# Fitting a helical minibinder to FliW

A binder for this site on the flagellar assembly factor FliW faces a mixed chemical problem. Greasy side chains, exposed backbone and charged loops lie close together, and covering one kind of surface risks stripping water from another.

Target sequence: MLKILTRDFGEVEISEDDVITFTEPIFGFKDYSRFAVLTEESIGPDFAWLQSVEDASVCFILVNPSTVVGQYNPVLPKRVAELIETDEPMFWLVAVLRDTLEKSTVNLKSPIVINPVSKSAAQVILEDDLPIRYPLMGSKGGL

Starting 64-residue binder: GPMSIAEKFNKFVKDAEEKGSAKWSEIQYLQLDYILFLYKNGPATDEQTDALNEAVKIALKLLN

Predicted starting complex, target first:
Amino acid sequence: MLKILTRDFGEVEISEDDVITFTEPIFGFKDYSRFAVLTEESIGPDFAWLQSVEDASVCFILVNPSTVVGQYNPVLPKRVAELIETDEPMFWLVAVLRDTLEKSTVNLKSPIVINPVSKSAAQVILEDDLPIRYPLMGSKGGL
Amino acid sequence: GPMSIAEKFNKFVKDAEEKGSAKWSEIQYLQLDYILFLYKNGPATDEQTDALNEAVKIALKLLN
């Protein structure tokens, strides 16, 4: 078990087997490669905290694509699939939270992709024409 | 002419240092601008990549 300091939950205990390792850094975060994906029962499984195990202040909010868009089946670039050793990763959208949920957005263009077996991850830029600032509250009725 | 992406990052750093603070959302916007740049222009130069990484590093030290 590993004890980590988190931005939003204080000290948390995780299994070392659950540490996510970024095979390429998240853009702009070259010194941070190890993260934990944390969930909270009262919030549910569609939101998660991608918490750096190296710096408590570095924490991204992740959103399950299915809660924002009706279909999210992007083509994973071959280079990324090879890098994380799967072409069927888990996809997570990165949220930018603002003062209100109405102003908050998710990045459909550049998701976090995680190999759930190896725990390897990357941030990918998809070739599909997708927005980088899509409303978190979404459009009822789909994309 | 229009400000290059590296110049935008360097200006952000200067403004954040003068203000003495940065917000997490502002750091995320640097990343989003860089992602959009890569999508529109292809691979970044070392200067552009270094400018992003340095801007984030400095802004993290200034988080409120």
């Amino acid at each position: 078990m590993l004890k980590i300091l988190t931005r939003d939950f204080g000290e948390v205990e995780i299994s070392e087997d659950d540490v996510i390792t970024f095979t390429e850094p998240i853009f702009g975060f070259k010194d941070y490669s190890r993260f934990a994906v944390l969930t909270e029962e009262s919030i549910g499984p569609d939101f998660a905290w991608l918490q750096s195990v190296e710096d408590a202040s570095v924490c991204f909010i992740l959103v399950n694509p299915s809660t924002v868009v009706g279909q999210y089946n992007p083509v994973l670039p071959k280079r990324v699939a090879e890098l994380i050793e799967t072409d069927e990763p888990m996809f997570w959208l990165v949220a930018v939270l603002r003062d209100t949920l109405e102003k908050s957005t998710v990045n459909l263009k550049s998701p976090i992709v995680i190999n759930p077996v190896s725990k390897s991850a990357a941030q990918v830029i998809l070739e599909d024409d997708l927005p980088i600032r899509y409303p978190l509250m979404g459009s009822k009725g789909g994309l | 002419g229009p400000m290059s992406i590296a110049e935008k990052f360097n200006k952000f750093v200067k403004d954040a240092e003068e203000k003495g603070s940065a917000k997490w959302s502002e750091i995320q916007y640097l990343q989003l601008d860089y992602i959009l740049f890569l999508y529109k222009n292809g691979p970044a130069t070392d200067e552009q990549t270094d400018a992003l990484n340095e801007a984030v590093k400095i802004a993290l030290k200034l988080l409120n």

All structures and outcomes here are computed, and none is confirmed by experiment.

The binder's second helix runs past target Phe27, Val96 and Arg133, while its third lies against target Gly28 and Phe29. Each candidate is built on the running best and compared with it. Residues belong to the binder unless identified as the target's.

## Y29W/Y34E

Y29W/Y34E leaves the binder's predicted hold far looser than the start's. Tyr29 hydrogen-bonds to target Arg98, and Tyr34 rests on target Phe27. Losing a hydroxyl at one site or adding charge at the other could be responsible, but no reliable complex emerges to distinguish them.

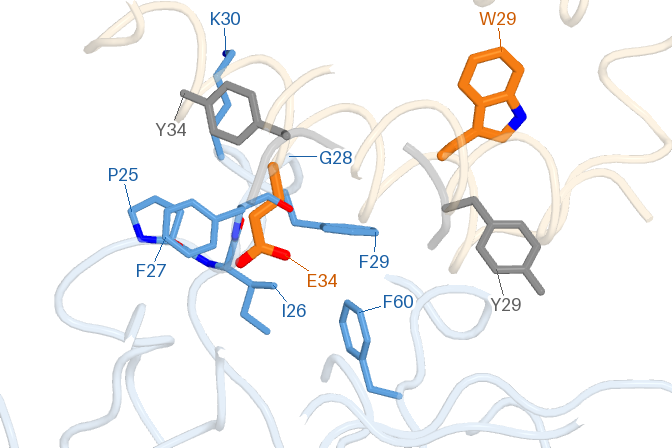
Y29W/Y34E overlaid on the earlier pose, with old side chains gray, new ones orange, and target residues including Phe27 and Phe29 blue. Only one of the repeated predictions is pictured each time, with dashes for its possible hydrogen bonds; the text counts only contacts that most of the models share.

## Q31Y/L32S/V56Q

For Q31Y/L32S/V56Q, the computed consequence is a large loss in complex formation. Gln31 hydrogen-bonds to the target's Gln123 and Phe27 backbone, while Leu32 and Val56 cover target Ile132 and Phe29, respectively. The candidate has no convincing placement, perhaps because a bulky ring replaces the amide and both greasy side chains turn polar.

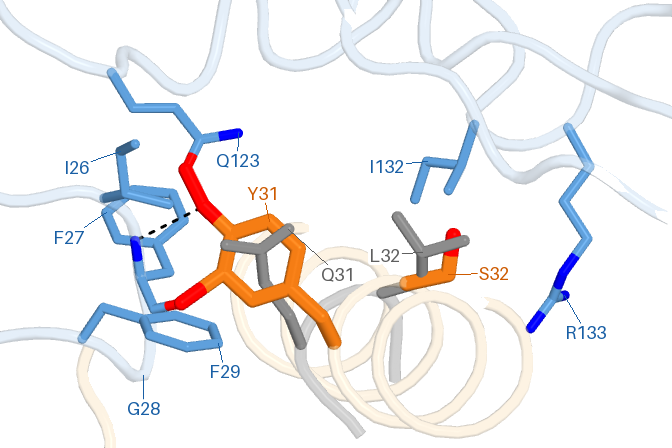
Q31Y and L32S near target Phe27, Gln123 and Ile132.

## S25N/Q31M/L32F

Introduced into this binder, S25N/Q31M/L32F severely impairs predicted binding. Ser25 only grazes the target. Methionine cannot reproduce Gln31's hydrogen bonds, and phenylalanine may crowd Leu32's spot beside target Asn107, though the modelled complex is too uncertain to confirm either idea.

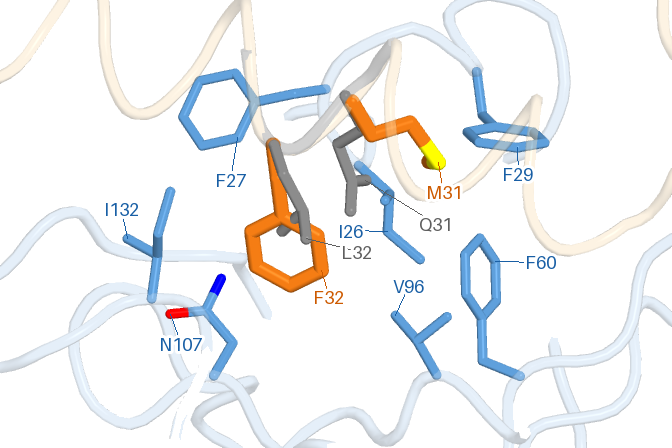
Q31M and L32F overlaid on the earlier pose near target Phe27 and Asn107.

## Q31I/I35G/L60A

Q31I/I35G/L60A makes the modelled grip much weaker, with no dependable arrangement. Ile35 normally sits against target Phe27 and Ile125, and Leu60 against target Phe29, Tyr32 and Val58. Both lose nonpolar bulk as Gln31 loses its amide, and glycine may also destabilize the second helix.

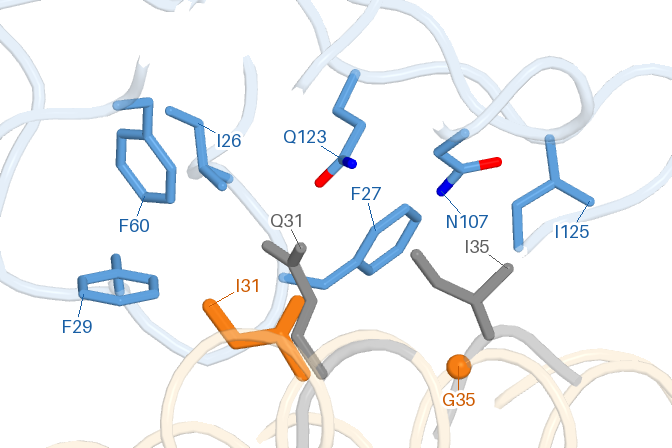
Q31I and I35G overlaid on the earlier pose near target Phe27 and Ile125.

## A22V/Y29D/L32D

A22V/Y29D/L32D brings a predicted gain in complex formation and becomes the running best. Where Tyr29 offered packing and a hydrogen bond, Asp29 forms salt bridges with target Arg98 and Arg133. Asp32 hydrogen-bonds to target Asn107 and still meets target Ile132, while Val22, in a loop, makes no lasting contact. Matching the arginines' charge is a plausible explanation, although the substitutions arrive together.

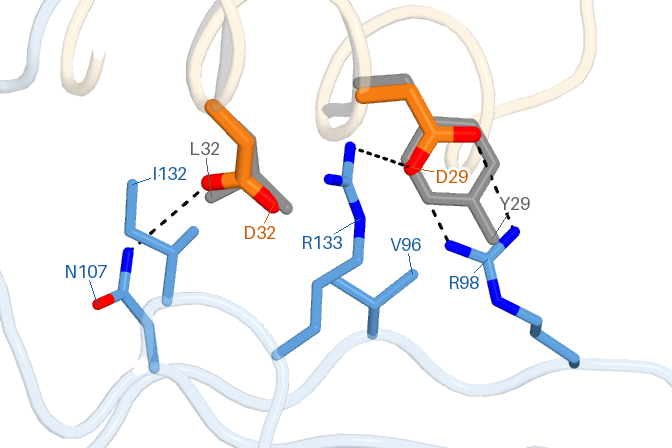
Y29D and L32D near target Arg98, Asn107 and Arg133.

## L38M/N53Q

Adding L38M/N53Q has essentially no effect on predicted binding, and the pair is not kept. Met38 covers target Phe27 and Ile125 as leucine did. Gln53 hydrogen-bonds to the target backbone at Gly28 and Lys30, where Asn53 used Phe29 and Lys30. Similar chemistry appears to do similar work.

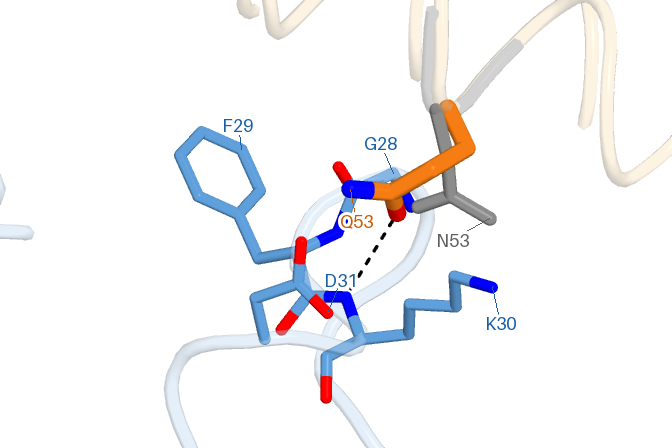
N53Q beside target Gly28, Phe29 and Lys30.

## Q28W/D32L/L63Y

Q28W/D32L/L63Y leaves the expected hold far looser. Trp28 trades glutamine's hydrogen bond to the target's Ala95 backbone for packing among target Phe29, Phe60 and Val94. Nearby, Trp24 loses target Cys59 and Ile27 loses target Phe29, suggesting that the large ring displaces its neighbours. Leu32 regains its starting contacts, and Tyr63 merely brushes the surface.

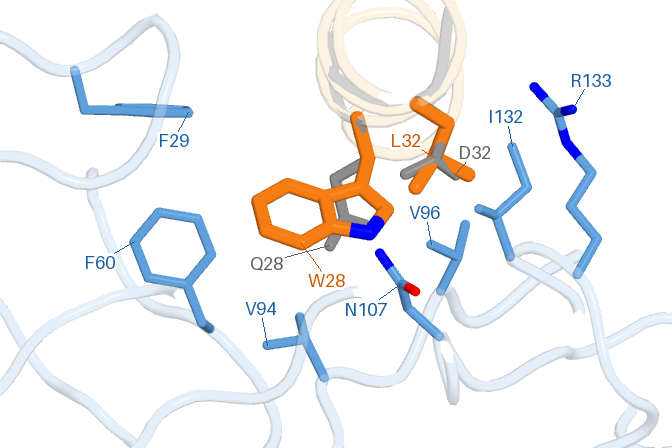
Q28W and D32L near target Phe29, Phe60 and Ile132.

## A6M/D32L

The computed result of A6M/D32L is a gain in complex formation, making this the running best. Leu32 gives up aspartate's hydrogen bond and nestles against target Asn107, Ile132 and Arg133, while Gln31 recovers its bond to target Gln123. Met6, in the first helix, has no steady target contact. Leucine's fit may help, but an indirect contribution from methionine remains possible.

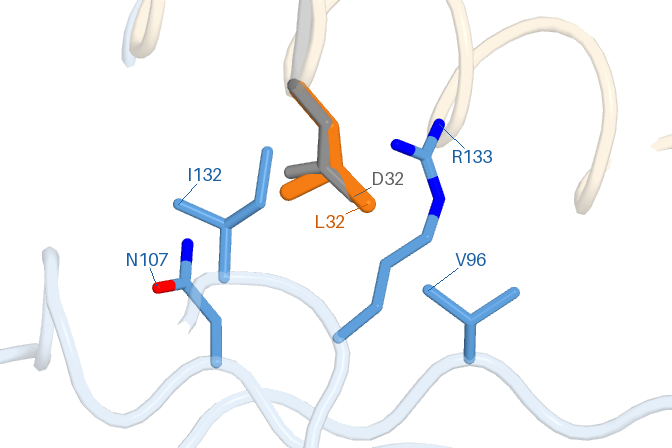
D32L beside target Asn107, Ile132 and Arg133.

## D29Y/I35Q

In this binder, D29Y/I35Q greatly impairs modelled binding. Tyr29 hydrogen-bonds to target Arg98 but forfeits the salt bridges. Gln35 finds hydrogen bonds to target Asn107 and Ser110 while losing isoleucine's contact with target Ile125. The new bonds apparently cannot repay the lost charge pairing and nonpolar cover.

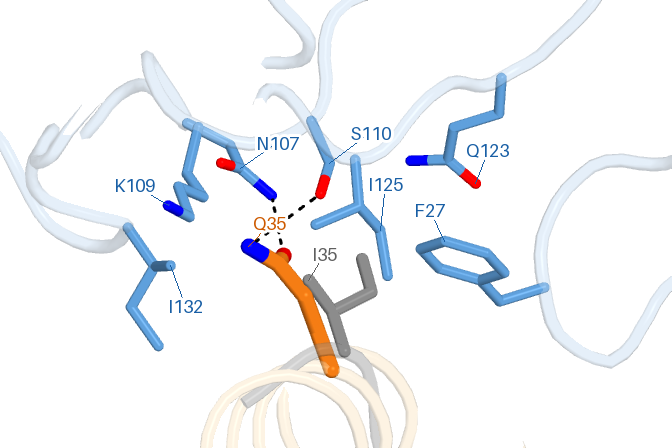
I35Q among target Phe27, Asn107, Ser110 and Ile125.

## S4T/L32D/Y34F

S4T/L32D/Y34F leaves the predicted hold about as it was, so the running best stands. Phe34 lies on target Phe27 as tyrosine did, suggesting that the hydroxyl is dispensable. Asp32 again exchanges some packing for a hydrogen bond to target Asn107, and Thr4 stays off the interface.

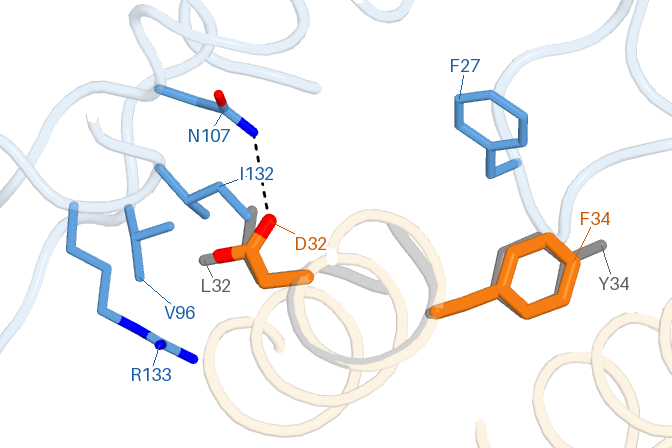
L32D and Y34F near target Phe27, Asn107 and Ile132.

## D29E/Q31R/L60R

D29E/Q31R/L60R produces a loss in computed complex formation, and the binder docks differently. Glu29 ends up near the like charge of target Glu102, without aspartate's salt bridges. Arg31 leaves target Phe27 for the target backbone at Ser42 and Ile43, and Arg60 keeps none of leucine's packing. Such a rearrangement obscures individual effects.

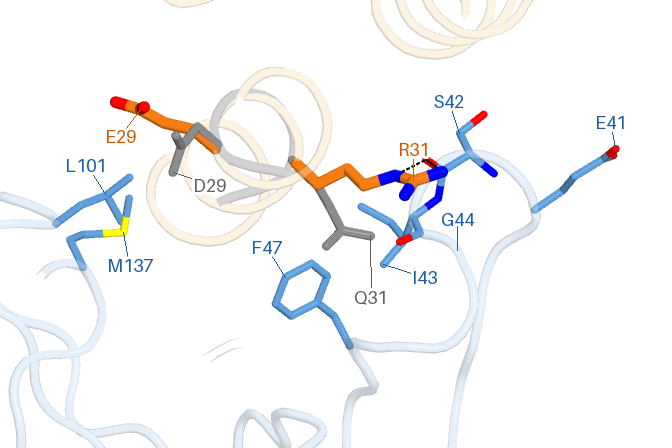
D29E and Q31R near target Ser42, Ile43 and Met137, with the old binder overlaid on the new pose.

## D29Q/Y34I/L52Q

Introducing D29Q/Y34I/L52Q sharply weakens predicted binding. Neutral Gln29 offers only a hydrogen bond to target Arg133 in place of the salt bridges. Ile34 and Gln52 both lose their predecessors' contact with target Phe27, so charge pairing and packing suffer together.

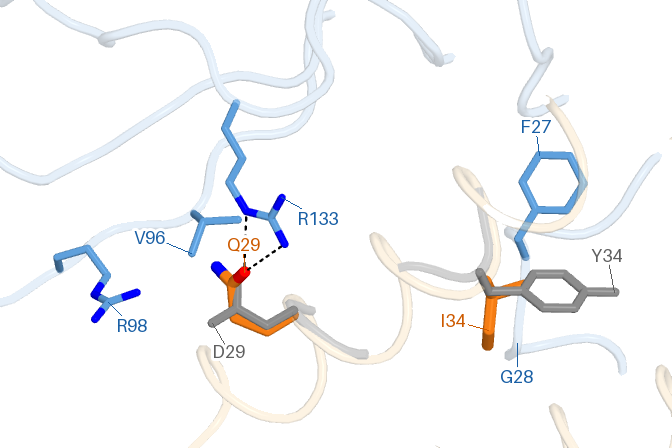
D29Q and Y34I near target Phe27, Arg98 and Arg133.

## Y34R/Y39R/L60R

With Y34R/Y39R/L60R, the modelled hold is far looser and no trustworthy complex forms. Tyr34 and Leu60 ordinarily cover aromatic target residues, and Tyr39 touches target Lys109, Ile125 and Glu127. Arginines probably suit these greasy patches poorly, and Arg39 could also repel the lysine.

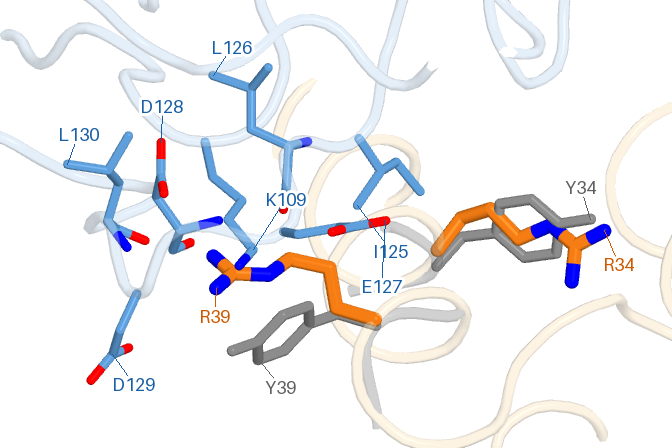
Y34R and Y39R overlaid on the earlier pose, with target Lys109, Ile125 and Glu127.

## L32R/L60G

L32R/L60G carries a large predicted loss in complex formation. With no reliable placement, the reasons are tentative. Arginine would put positive charge where Leu32 meets target Arg133, while glycine removes the third helix's leucine from target Phe29, Tyr32 and Val58.

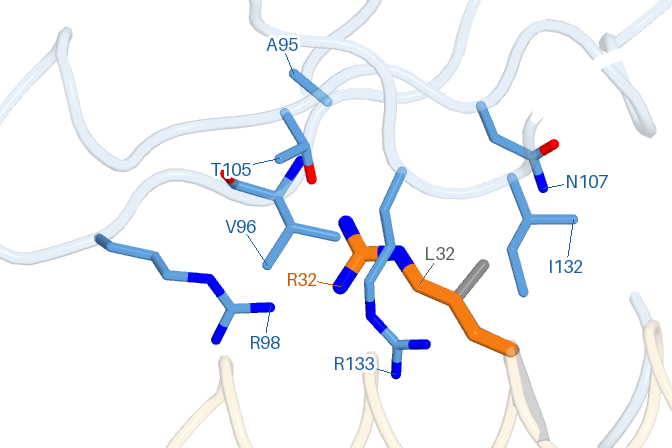
L32R overlaid on the earlier pose near target Arg98, Ile132 and Arg133.

## L32D/Y34F

Placed in this binder, L32D/Y34F has little effect on expected binding and is not carried forward. Phe34 preserves the ring contact with target Phe27, and Asp32 bonds to target Asn107. Asp33 loses its salt bridge to target Arg133, and Gln31 its bond to target Gln123, without an evident net cost.

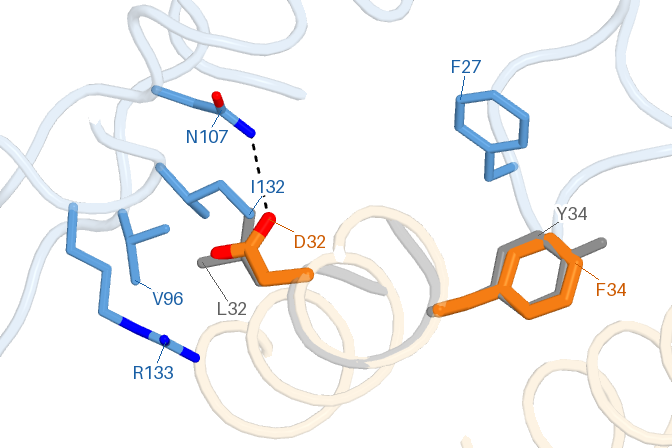
L32D/Y34F near target Phe27, Asn107 and Arg133.

## D15E/L52M

D15E/L52M leaves the computed grip roughly unchanged, and the running best stays. Position 15 makes no steady target contact with either acid. Met52 still meets target Gly28 but loses target Phe27, and Ile27 and Leu60 slip off target Phe29. The contacts do not explain why these losses are tolerated.

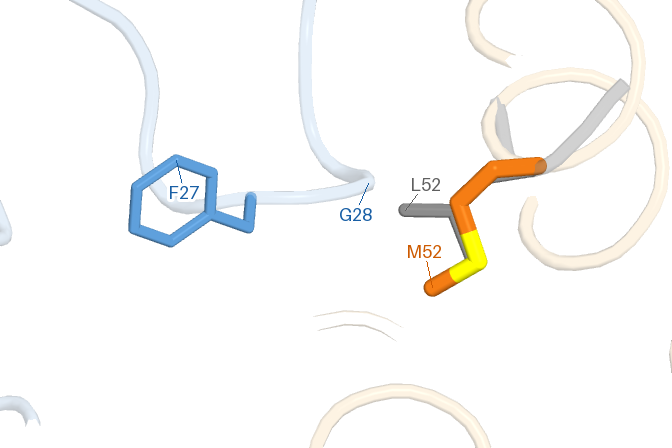
L52M beside target Phe27 and Gly28.

## D29A/L32M

For D29A/L32M, the predicted consequence is a large loss in complex formation. Met32 retains leucine's contacts with target Ile132 and Arg133, but Ala29 scarcely reaches that arginine, and Asp33's salt bridge disappears along with Asp29's. Lost charge pairing seems the likelier cause.

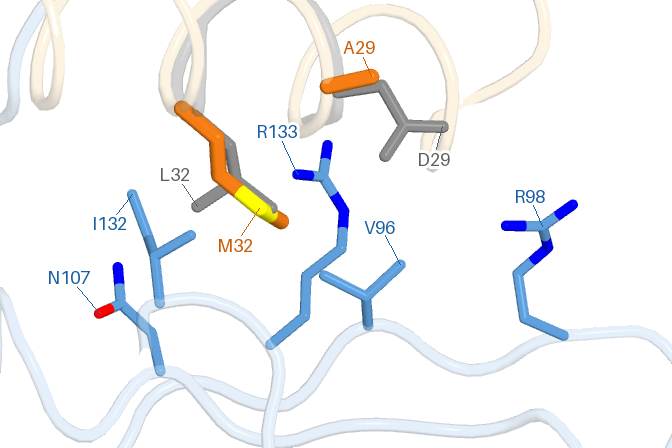
D29A/L32M near target Arg98, Ile132 and Arg133.

## Q28G/L36K

Introducing Q28G/L36K makes no clear difference to modelled binding, and neither substitution is kept. Gly28 gives up the hydrogen bond to the target's Ala95 backbone, while Lys36, like leucine, only skims target Ile132. The bond appears expendable, which fits crowding as the earlier trouble with Trp28.

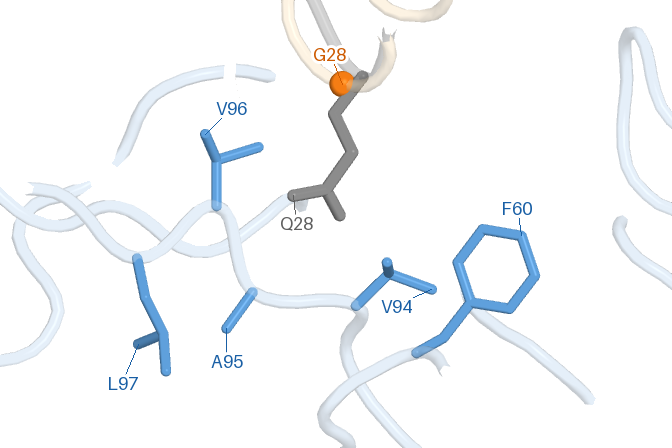
Q28G beside target Ala95 and Val96.

## The overall best: A6M/A22V/Y29D

The best design comes from the A6M/D32L candidate and is predicted to bind far better than the start. With Leu32 restored, its net substitutions are A6M/A22V/Y29D, and only Asp29 among them steadily touches the target.

Final sequence: GPMSIMEKFNKFVKDAEEKGSVKWSEIQDLQLDYILFLYKNGPATDEQTDALNEAVKIALKLLN

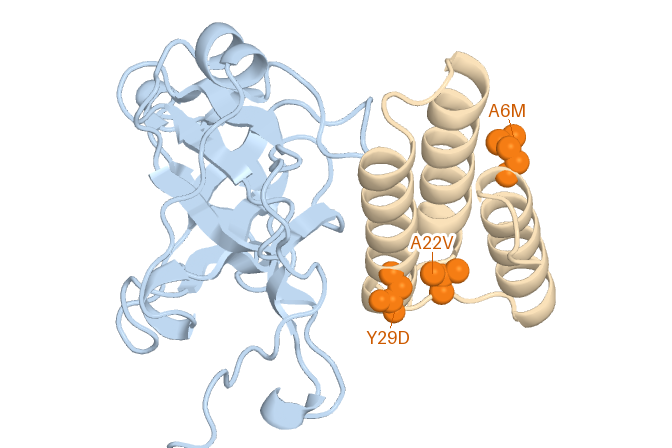
The final complex, with the target pale blue, the binder pale orange and the A6M/A22V/Y29D side chains as orange spheres.

## What FliW wants from a binder

The predictions favor aspartate at binder position 29, facing target Arg98 and Arg133. Every candidate that replaces it fares worse, though always alongside other substitutions. They also favor nonpolar cover over target Phe27, Phe29 and Ile125, supplied by Trp24, an aromatic ring at 34, Ile35, leucine or methionine at 38, and Leu60. Gln31 adds a hydrogen bond to the target backbone, and no candidate without it keeps pace.

There appears to be room for leucine or aspartate at 32, either amide at 53, and even glycine at 28. Judging from combined substitutions, the predictions discourage great bulk at 28, positive charge beside the target's arginines, and charged, polar or tiny replacements for the side chains at 34, 35 and 60.